An aspartate on an exposed loop marks this site on a DRTGG domain-containing protein from Erysipelotrichaceae, and the binder is an antibody Fv. Every structure and outcome here is a computed prediction, and nothing was measured at the bench.

The target, possibly one domain of the full protein, is: MKLKQLLQLIDGTALTPYDENQEFNYVFASDLMSDVLALVQKDSDQTVLVTGLCNAQSLRTADMLDIGTVLYVRDKHVSDEDLQLAESMGLTLLATRCTMYETCGLLYGHGLKPVEKA

The starting antibody is: VH: EVQLVESGGGLVQPGGSLRLSCAASGFTISDYRTHWVRQAPGKGLEWVAYINSSGTITDYADSVKGRFTISADTSKNTAYLQMNSLRAEDTAVYYCSRDKLTDLGIRSMDYWGQGTLVTVSS VL: DIQMTQSPSSLSASVGDRVTITCRASQAVYKNLAWYQQKPGKAPKLLIYAASYLESGVPSRFSGSGSGTDFTLTISSLQPEDFATYYCQSKKRPFTFGQGTKVEIK

The two are predicted to dock like this:
């Protein structure tokens, strides 16, 4: 799924510069960054991190795992400081008004898969 | 040629109902978000509602929530605003507009209709 | 909710003047901001999207700048057809418009 298609599907917007032709095959959704660190073991460059944890911790976790795209649910406000941090890390940030369940349902229902087990 | 044409405005009593139509031509409404925006006489612009391109997500200003319903009929290429329990403060010109997802991932309300007047008065 | 504050509410200017209108969002919106021109009895017309991108067919004397909370619309050399009311709008929910800036002939 291309990033522009993903944004259209979840009624989202970009919070940073983005590559509309970037493709994704996997989603990992969690508010607990220790689970992200433990469970996203491969294909992180094809994975979207979906989270309600709108702070520097989610950005650092994504950066550590080479997850290039973070999608914040429920129209969470991203501070100017966190936007600058994401830019310095080369991260793409997206936002949606959808809840976690709505977001996951839409993405799963249109062919994005859970991360594969090792 | 891209066009949006609003219709269905008129004079209505408080507590009454009215349905506005936004007929689109030159594009397919299911490719765009559609908004309703209103402007009371001599006043500024006020966002009212939107429906997303697939028709699955809607949202409303707090001032109209529970009273207004936005919908779309892709077979007629038309969006609608059902307005119930109308109040004097709903008196305005009602515009529809399409909202394009640009290549920047940011949306743009690039085309607007000419508006339809709704007057709520005893 | 996001509040949008425009300044000034009105201004008087002459043809050829440089005009600057500001818009402040109560919360950061990145580049999710648009500028519109509206003439009496007409629908709003999009001028600028994504804070700084000129809509097709809009004269190059119009420009937008800013990111985050503080945004500016500039008309580099005012023309007779530019006397209108200008609105900023957050492109994040609830899509709030500024109160408008009326540009009048001096």
């Amino acid at each position: 799924m291309k990033l522009k298609q993903l944004l259209q599907l979840i009624d989202g917007t970009a919070l940073t510069p983005y590559d509309e032709n970037q493709e994704f095959n996997y989603v990992f959704a969690s508010d607990l960054m220790s689970d992200v660190l433990a469970l996203v073991q491969k294909d992180s460059d094809q994975t979207v991190l979906v989270t309600g944890l709108c702070n520097a911790q989610s950005l650092r976790t994504a950066d550590m795992l080479d997850i290039g795209t973070v999608l914040y649910v429920r129209d969470k406000h991203v501070s100017d400081e966190d936007l600058q941090l994401a830019e310095s890390m080369g991260l793409t940030l997206l936002a949606t008004r959808c809840t976690m369940y709505e977001t996951c349902g839409l993405l799963y229902g249109h062919g994005l898969k859970p991360v594969e087990k090792a | 040629e891209v066009q949006l044409v609003e219709s269905g405005g008129g004079l209505v009593q408080p507590g009454g109902s009215l349905r506005l139509s936004c007929a689109a031509s030159g594009f397919t409404i299911s490719d765009y978000r559609t908004h309703w925006v209103r402007q009371a006489p001599g006043k500024g612009l006020e966002w009212v509602a939107y429906i997303n391109s697939s028709g699955t997500i809607t949202d409303y200003a707090d001032s109209v929530k529970g009273r207004f319903t936005i919908s779309a009929d892709t077979s007629k290429n038309t969006a609608y605003l059902q307005m119930n329990s109308l109040r004097a403060e709903d008196t305005a010109v009602y515009y529809c507009s399409r909202d394009k997802l640009t290549d920047l991932g940011i949306r743009s309300m690039d085309y607007w209709g000419q508006g339809t007047l709704v007057t709520v008065s005893s | 909710d996001i509040q949008m504050t425009q300044s000034p509410s009105s201004l008087s200017a002459s043809v050829g003047d440089r005009v600057t209108i500001t818009c402040r969002a109560s919360q950061a919106v990145y580049k999710n901001l648009a500028w519109y021109q509206q003439k009496p009895g007409k629908a709003p017309k999009l001028l600028i999207y994504a804070a700084s991108y000129l809509e097709s067919g809009v004269p190059s004397r119009f420009s937008g700048s800013g990111s985050g909370t503080d945004f500016t619309l500039t008309i580099s050399s005012l023309q007779p057809e530019d006397f209108a009311t200008y609105y900023c709008q957050s492109k994040k929910r609830p899509f709030t418009f500024g109160q408008g800036t009326k540009v009048e002939i001096k």

Numbering is sequential along each chain, and residues with no heavy-chain or light-chain label belong to the target. Each round mutates the parent, the best design so far.

What follows from heavy-chain N52S and light-chain R93Y? The asparagine grazes Asp11, and the arginine sits near the like-charged Arg97. Computed binding goes up, and this design becomes the parent. The serine packs against Asp11 and the tyrosine against Arg97. Relief of charge repulsion is a plausible reason, though either mutation could contribute.

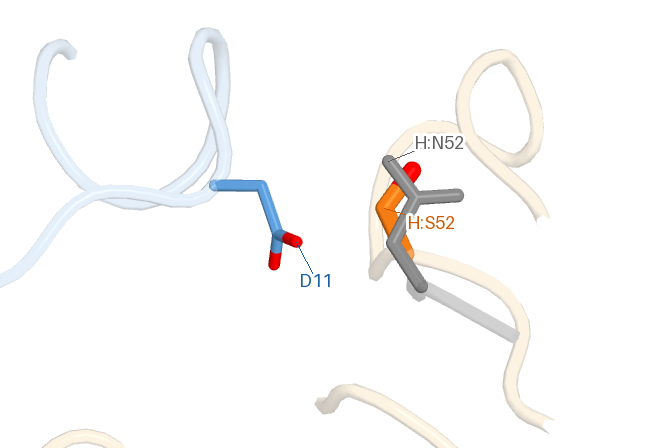
Heavy-chain N52S beside Asp11, with the old side chain gray, the new one orange and target residues blue. Each close-up shows one of several predicted models, with close polar atoms joined by dashes; only those that persist from model to model count as bonds in the text.

How do heavy-chain S53R and T56N fare? The serine only brushes Gln8, and the threonine Leu106. Predicted affinity decreases sharply. The arginine lies against Gln8, the asparagine finds no steady partner, and the backbone hydrogen bond from heavy-chain Asp31 to Gln8 disappears. The long arginine may disturb the fit there.

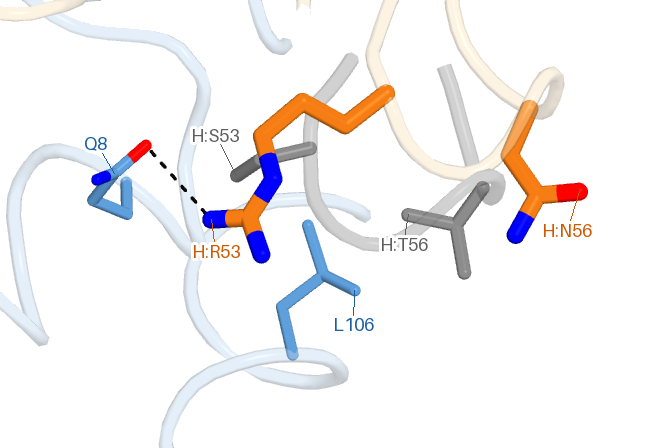
Heavy-chain S53R and T56N, with Gln8 and Leu106.

What about heavy-chain Y50N with I57W? The tyrosine packs against and hydrogen-bonds to Asp11, while the isoleucine skims Leu9, Ile10, Asp11, Cys98 and Leu106. The variant is a poorer predicted binder. The asparagine loses touch with the target, and the tryptophan spreads over Asp11, Arg97, Cys98 and Leu106. Its bulk may displace neighbours, since heavy-chain Ser52 no longer rests on Asp11.

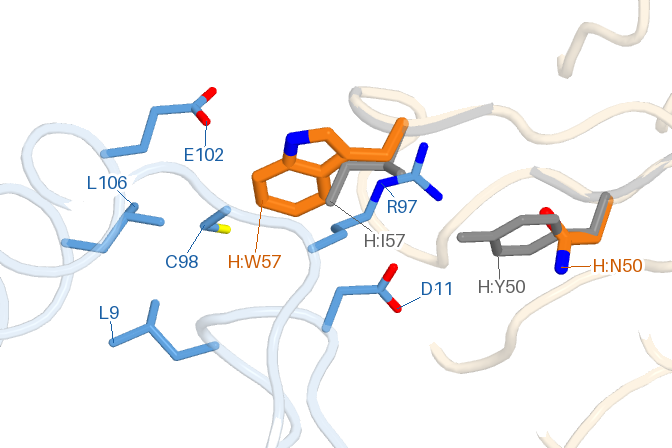
Heavy-chain I57W and Y50N near Asp11, Arg97, Cys98 and Leu106, with the old binder laid onto the new pose.

Suppose heavy-chain R107Y comes with light-chain Y93R? The heavy-chain arginine, in CDR-H3, hydrogen-bonds to the backbone of Leu7 and Gly12, and the light-chain tyrosine covers Arg97. Computed binding goes down. The new tyrosine packs on Thr13, while the restored arginine again faces Arg97. That repulsion is a likely cost, but the mutations are not separated here.

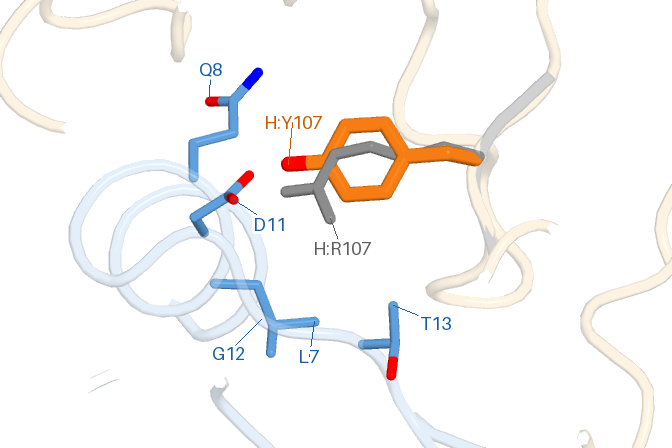
Heavy-chain R107Y, with Leu7, Gln8, Asp11, Gly12 and Thr13.

What do heavy-chain Y50W and T56D do? The tyrosine is hydrogen-bonded to Asp11, and the threonine lies at the edge of Leu106. The pair is predicted to be severely damaging. No reliable pose emerges, so crowding by the larger ring and a poorly placed negative charge remain guesses.

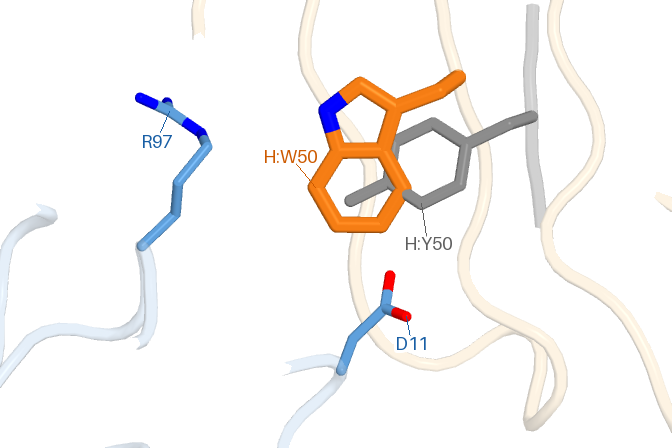
Heavy-chain Y50W, with Asp11 and Arg97.

How does the interface respond to heavy-chain D31E and S53T? The aspartate bonds to Gln8 through its backbone, and the serine lightly touches the same residue. The mutations are predicted to be tolerated, with no real gain, so the parent stays. The glutamate keeps the bond, as expected of a backbone contact, and the threonine settles against Gln8.

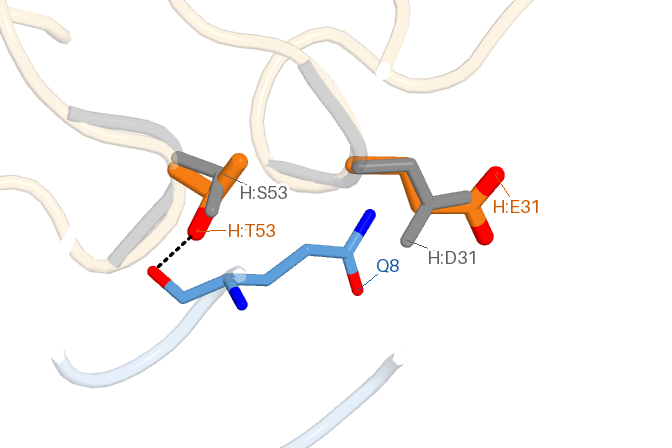
Heavy-chain D31E and S53T beside Gln8.

And heavy-chain S53G with R107K? The serine is close to Gln8, and the arginine holds the backbone of Leu7 and Gly12. Predicted affinity decreases steeply. The glycine makes no lasting contact, and the lysine turns to a salt bridge with Asp11. That bridge may be a poor trade for the backbone bonds, or glycine may loosen CDR-H2.

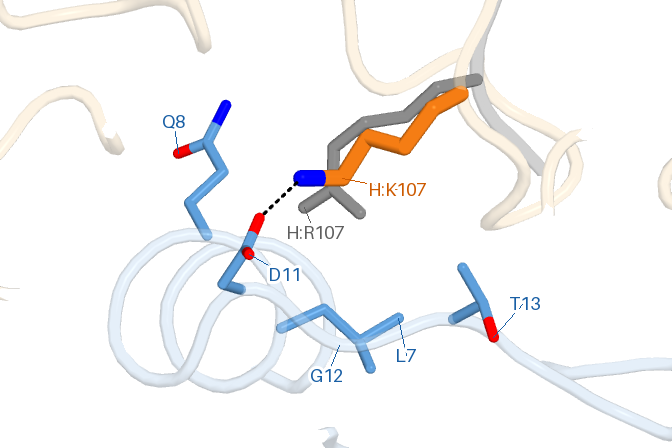
Heavy-chain R107K, with Leu7, Asp11 and Gly12.

What happens with heavy-chain R33I and light-chain K92G? Both old residues form salt bridges, the arginine with Asp11 and the lysine with Asp75. The result is a far poorer predicted binder. Both bridges go, and heavy-chain Tyr50 and Ser52 also leave Asp11. The isoleucine packs on that aspartate but cannot balance its charge, which probably accounts for some of the loss.

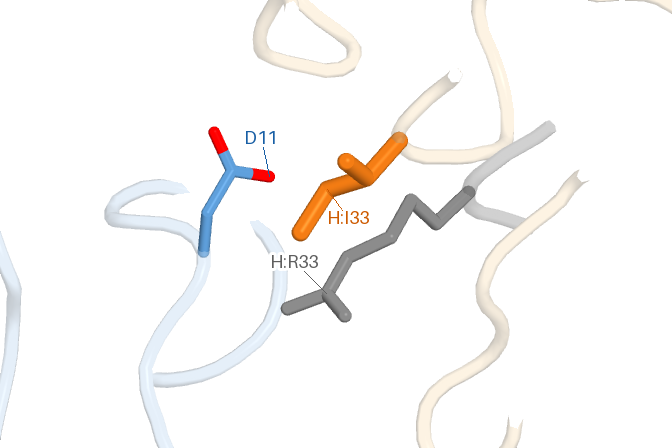
Heavy-chain R33I beside Asp11.

Where do heavy-chain G105R and light-chain Y30W lead? The glycine makes a backbone-to-backbone hydrogen bond with Ala14. The tyrosine packs on Leu15, His77 and Leu83, and hydrogen-bonds to His77 and the Val78 backbone. Computed binding goes down heavily, and the model cannot place the antibody with confidence. Such a close backbone approach may leave no room for arginine, and tryptophan lacks the tyrosine's hydroxyl.

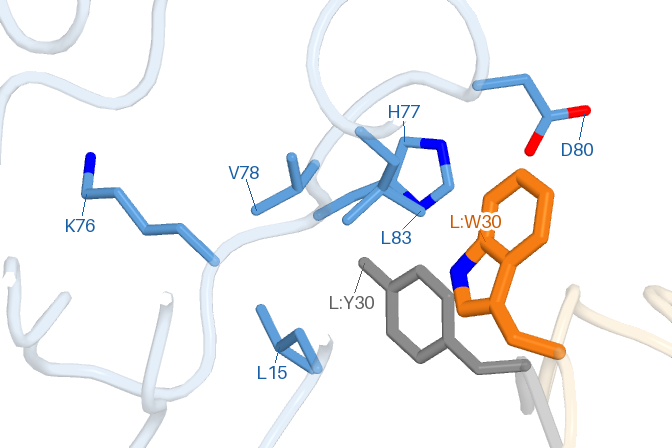
Light-chain Y30W near Leu15, His77, Val78 and Leu83, with the variant laid onto the earlier design's pose.

What is the effect of heavy-chain D31S and D59W? The first aspartate has its backbone bond to Gln8, and the second a salt bridge with Arg97. Predicted affinity decreases. The serine preserves the bond, whereas the tryptophan merely lies against Arg97, making the lost charge pair the likelier cause.

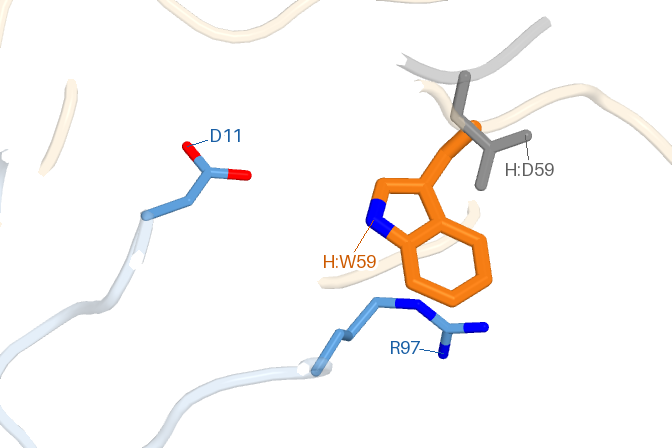
Heavy-chain D59W, with Asp11 and Arg97.

What if heavy-chain Y50N and R107Y are combined? In the parent, the tyrosine bonds to Asp11 and the arginine to the Leu7 and Gly12 backbone. The combination is predicted to be advantageous and becomes the new parent. The asparagine has no steady contact, and the new tyrosine packs on Thr13. Heavy-chain Arg33 now presses against Asp11, and heavy-chain Thr56 and Ile57 against Leu106, suggesting that the interface reseats. Both mutations appeared earlier in poorer variants, so either their partners were the trouble or these two need each other.

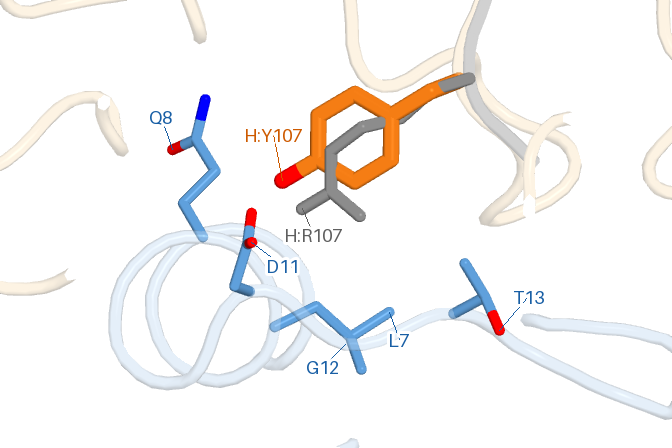
Heavy-chain R107Y, with Leu7, Gly12 and Thr13.

How about heavy-chain D31N with light-chain N32M? The aspartate's backbone bonds to Gln8, and the asparagine hardly reaches Thr13. Computed binding is essentially unchanged, and the parent is kept. The Gln8 bond survives and the methionine packs on Thr13, a gain perhaps offset by lost packing on Leu106.

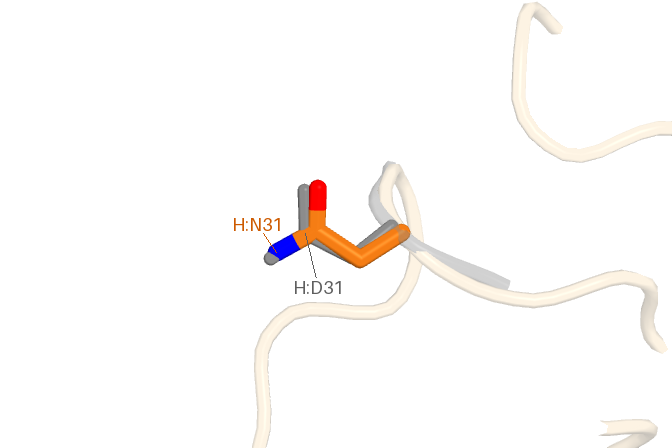
Heavy-chain D31N, with no target residue close enough to be drawn.

What comes of heavy-chain L104D and G105R? The leucine brushes Ala14, Thr16 and Tyr18, and the glycine pairs with the Ala14 backbone. These mutations are predicted to be very damaging, and no dependable pose is found. Both variants with this arginine behave alike, which suggests a need for glycine, although an aspartate near Glu20 could also hurt.

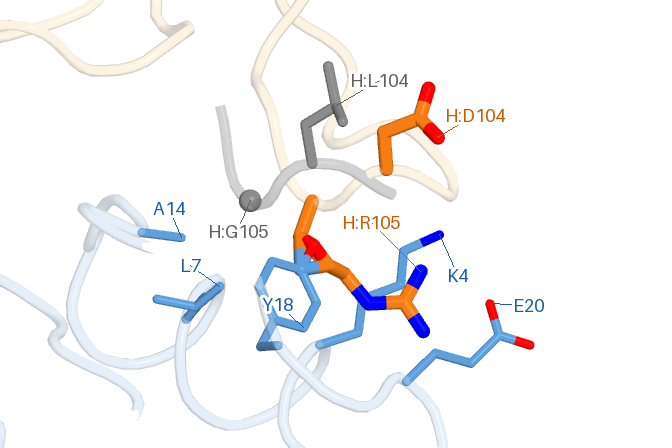
Heavy-chain G105R and L104D, with Lys4, Ala14, Tyr18 and Glu20.

What about heavy-chain D31N together with Y107M? The aspartate holds Gln8 by its backbone, and the tyrosine rests on Thr13. Predicted affinity decreases greatly. The asparagine now only grazes Gln8, and the methionine makes no stable contact. Since D31N was tolerated in another pairing, loss of the aromatic ring is the likelier cause.

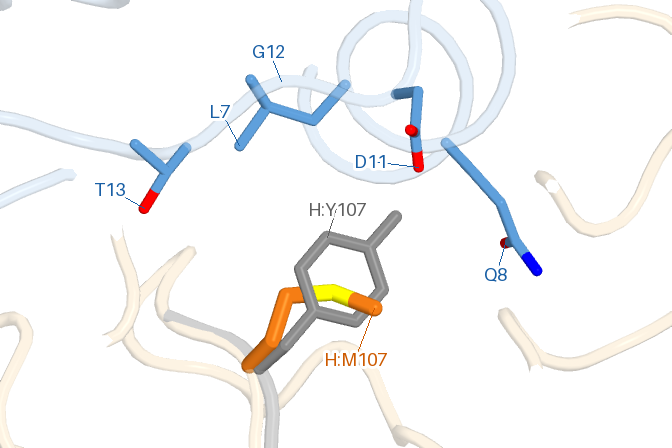
Heavy-chain Y107M, with Gln8, Gly12 and Thr13.

How do light-chain N32H and K92L compare with the parent? The asparagine scarcely touches Thr13, and the lysine has its salt bridge with Asp75. This is a better predicted binder, and it is carried forward. The histidine packs on Thr13 and Leu15 and hydrogen-bonds to Thr13 and the Ala14 backbone, while the leucine just brushes Thr13. A ring that both packs and bonds plausibly suits this partly polar loop, though it is not tested alone. The Asp75 bridge appears dispensable.

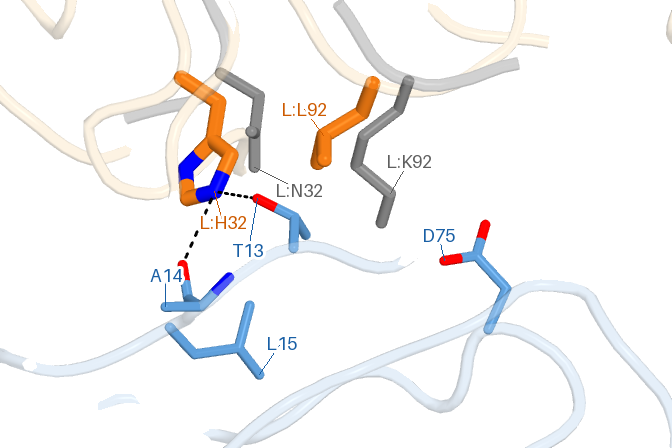
Light-chain N32H and K92L, with Thr13, Ala14, Leu15 and Asp75.

What do heavy-chain D59Y and light-chain A28L bring? The aspartate pairs with Arg97 while sitting near the like-charged Asp11, and the alanine grazes His77. Computed binding goes down. The tyrosine packs on Arg97, the leucine stays peripheral, and light-chain His32 loses its hydrogen bond to Thr13. As with tryptophan, a ring seems a poor substitute for the salt bridge.

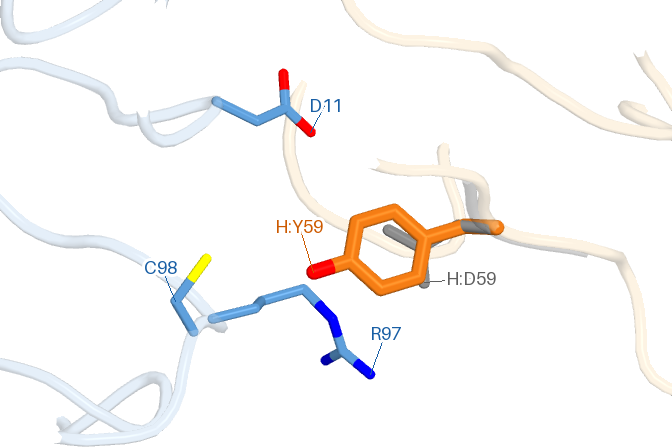
Heavy-chain D59Y, with Asp11, Arg97 and Cys98.

What happens with heavy-chain S52F and I57H? The serine packs against Asp11, and the isoleucine against Ile10 and Asp11. The variant is a much poorer predicted binder. The phenylalanine covers Asp11 and Cys98 and the histidine bonds to Glu102, but heavy-chain Gly105 and light-chain His32 lose their hydrogen bonds to Thr13. Added bulk in CDR-H2 may shift the antibody along that loop.

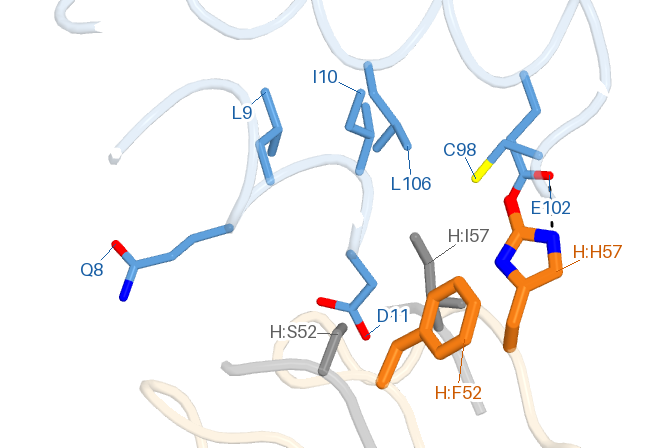
Heavy-chain I57H and S52F, with Ile10, Asp11, Cys98 and Glu102.

The best design carries heavy-chain Y50N, N52S and R107Y with light-chain N32H, K92L and R93Y. It has a confidently modelled interface and is a far better predicted binder than the start.

Its sequence is: VH: EVQLVESGGGLVQPGGSLRLSCAASGFTISDYRTHWVRQAPGKGLEWVANISSSGTITDYADSVKGRFTISADTSKNTAYLQMNSLRAEDTAVYYCSRDKLTDLGIYSMDYWGQGTLVTVSS VL: DIQMTQSPSSLSASVGDRVTITCRASQAVYKHLAWYQQKPGKAPKLLIYAASYLESGVPSRFSGSGSGTDFTLTISSLQPEDFATYYCQSKLYPFTFGQGTKVEIK

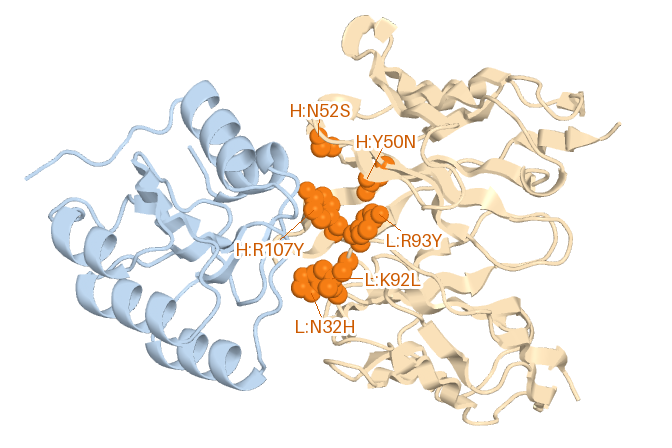
The whole final complex, with the target pale blue, the binder pale orange and side chains that differ from the start as orange spheres.

The predictions favor a binder that follows the loop from Asp11 to Leu15. At Asp11 they favor the positive charge of heavy-chain Arg33, flanked by compact heavy-chain Ser52 and Ile57. At Arg97 they favor the acidic heavy-chain Asp59 and the neutral ring of light-chain Tyr93. Heavy-chain Gly105 and light-chain His32 supply hydrogen bonds to Thr13 and Ala14, light-chain Tyr30 packs and bonds around His77 and Val78, and the nonpolar heavy-chain Leu101 covers Lys4 and Leu7. Heavy-chain position 107 does best with tyrosine when heavy-chain 50 is asparagine, although neither holds a steady contact in the final model. Heavy-chain position 31 works through its backbone and accepts several polar side chains.

Because mutations come in pairs, the cautions are inferences. The predictions argue against bulky additions in CDR-H2, arginine at heavy-chain 105, a positive charge facing Arg97, and trading the salt bridges to Asp11 or Arg97 for packing alone.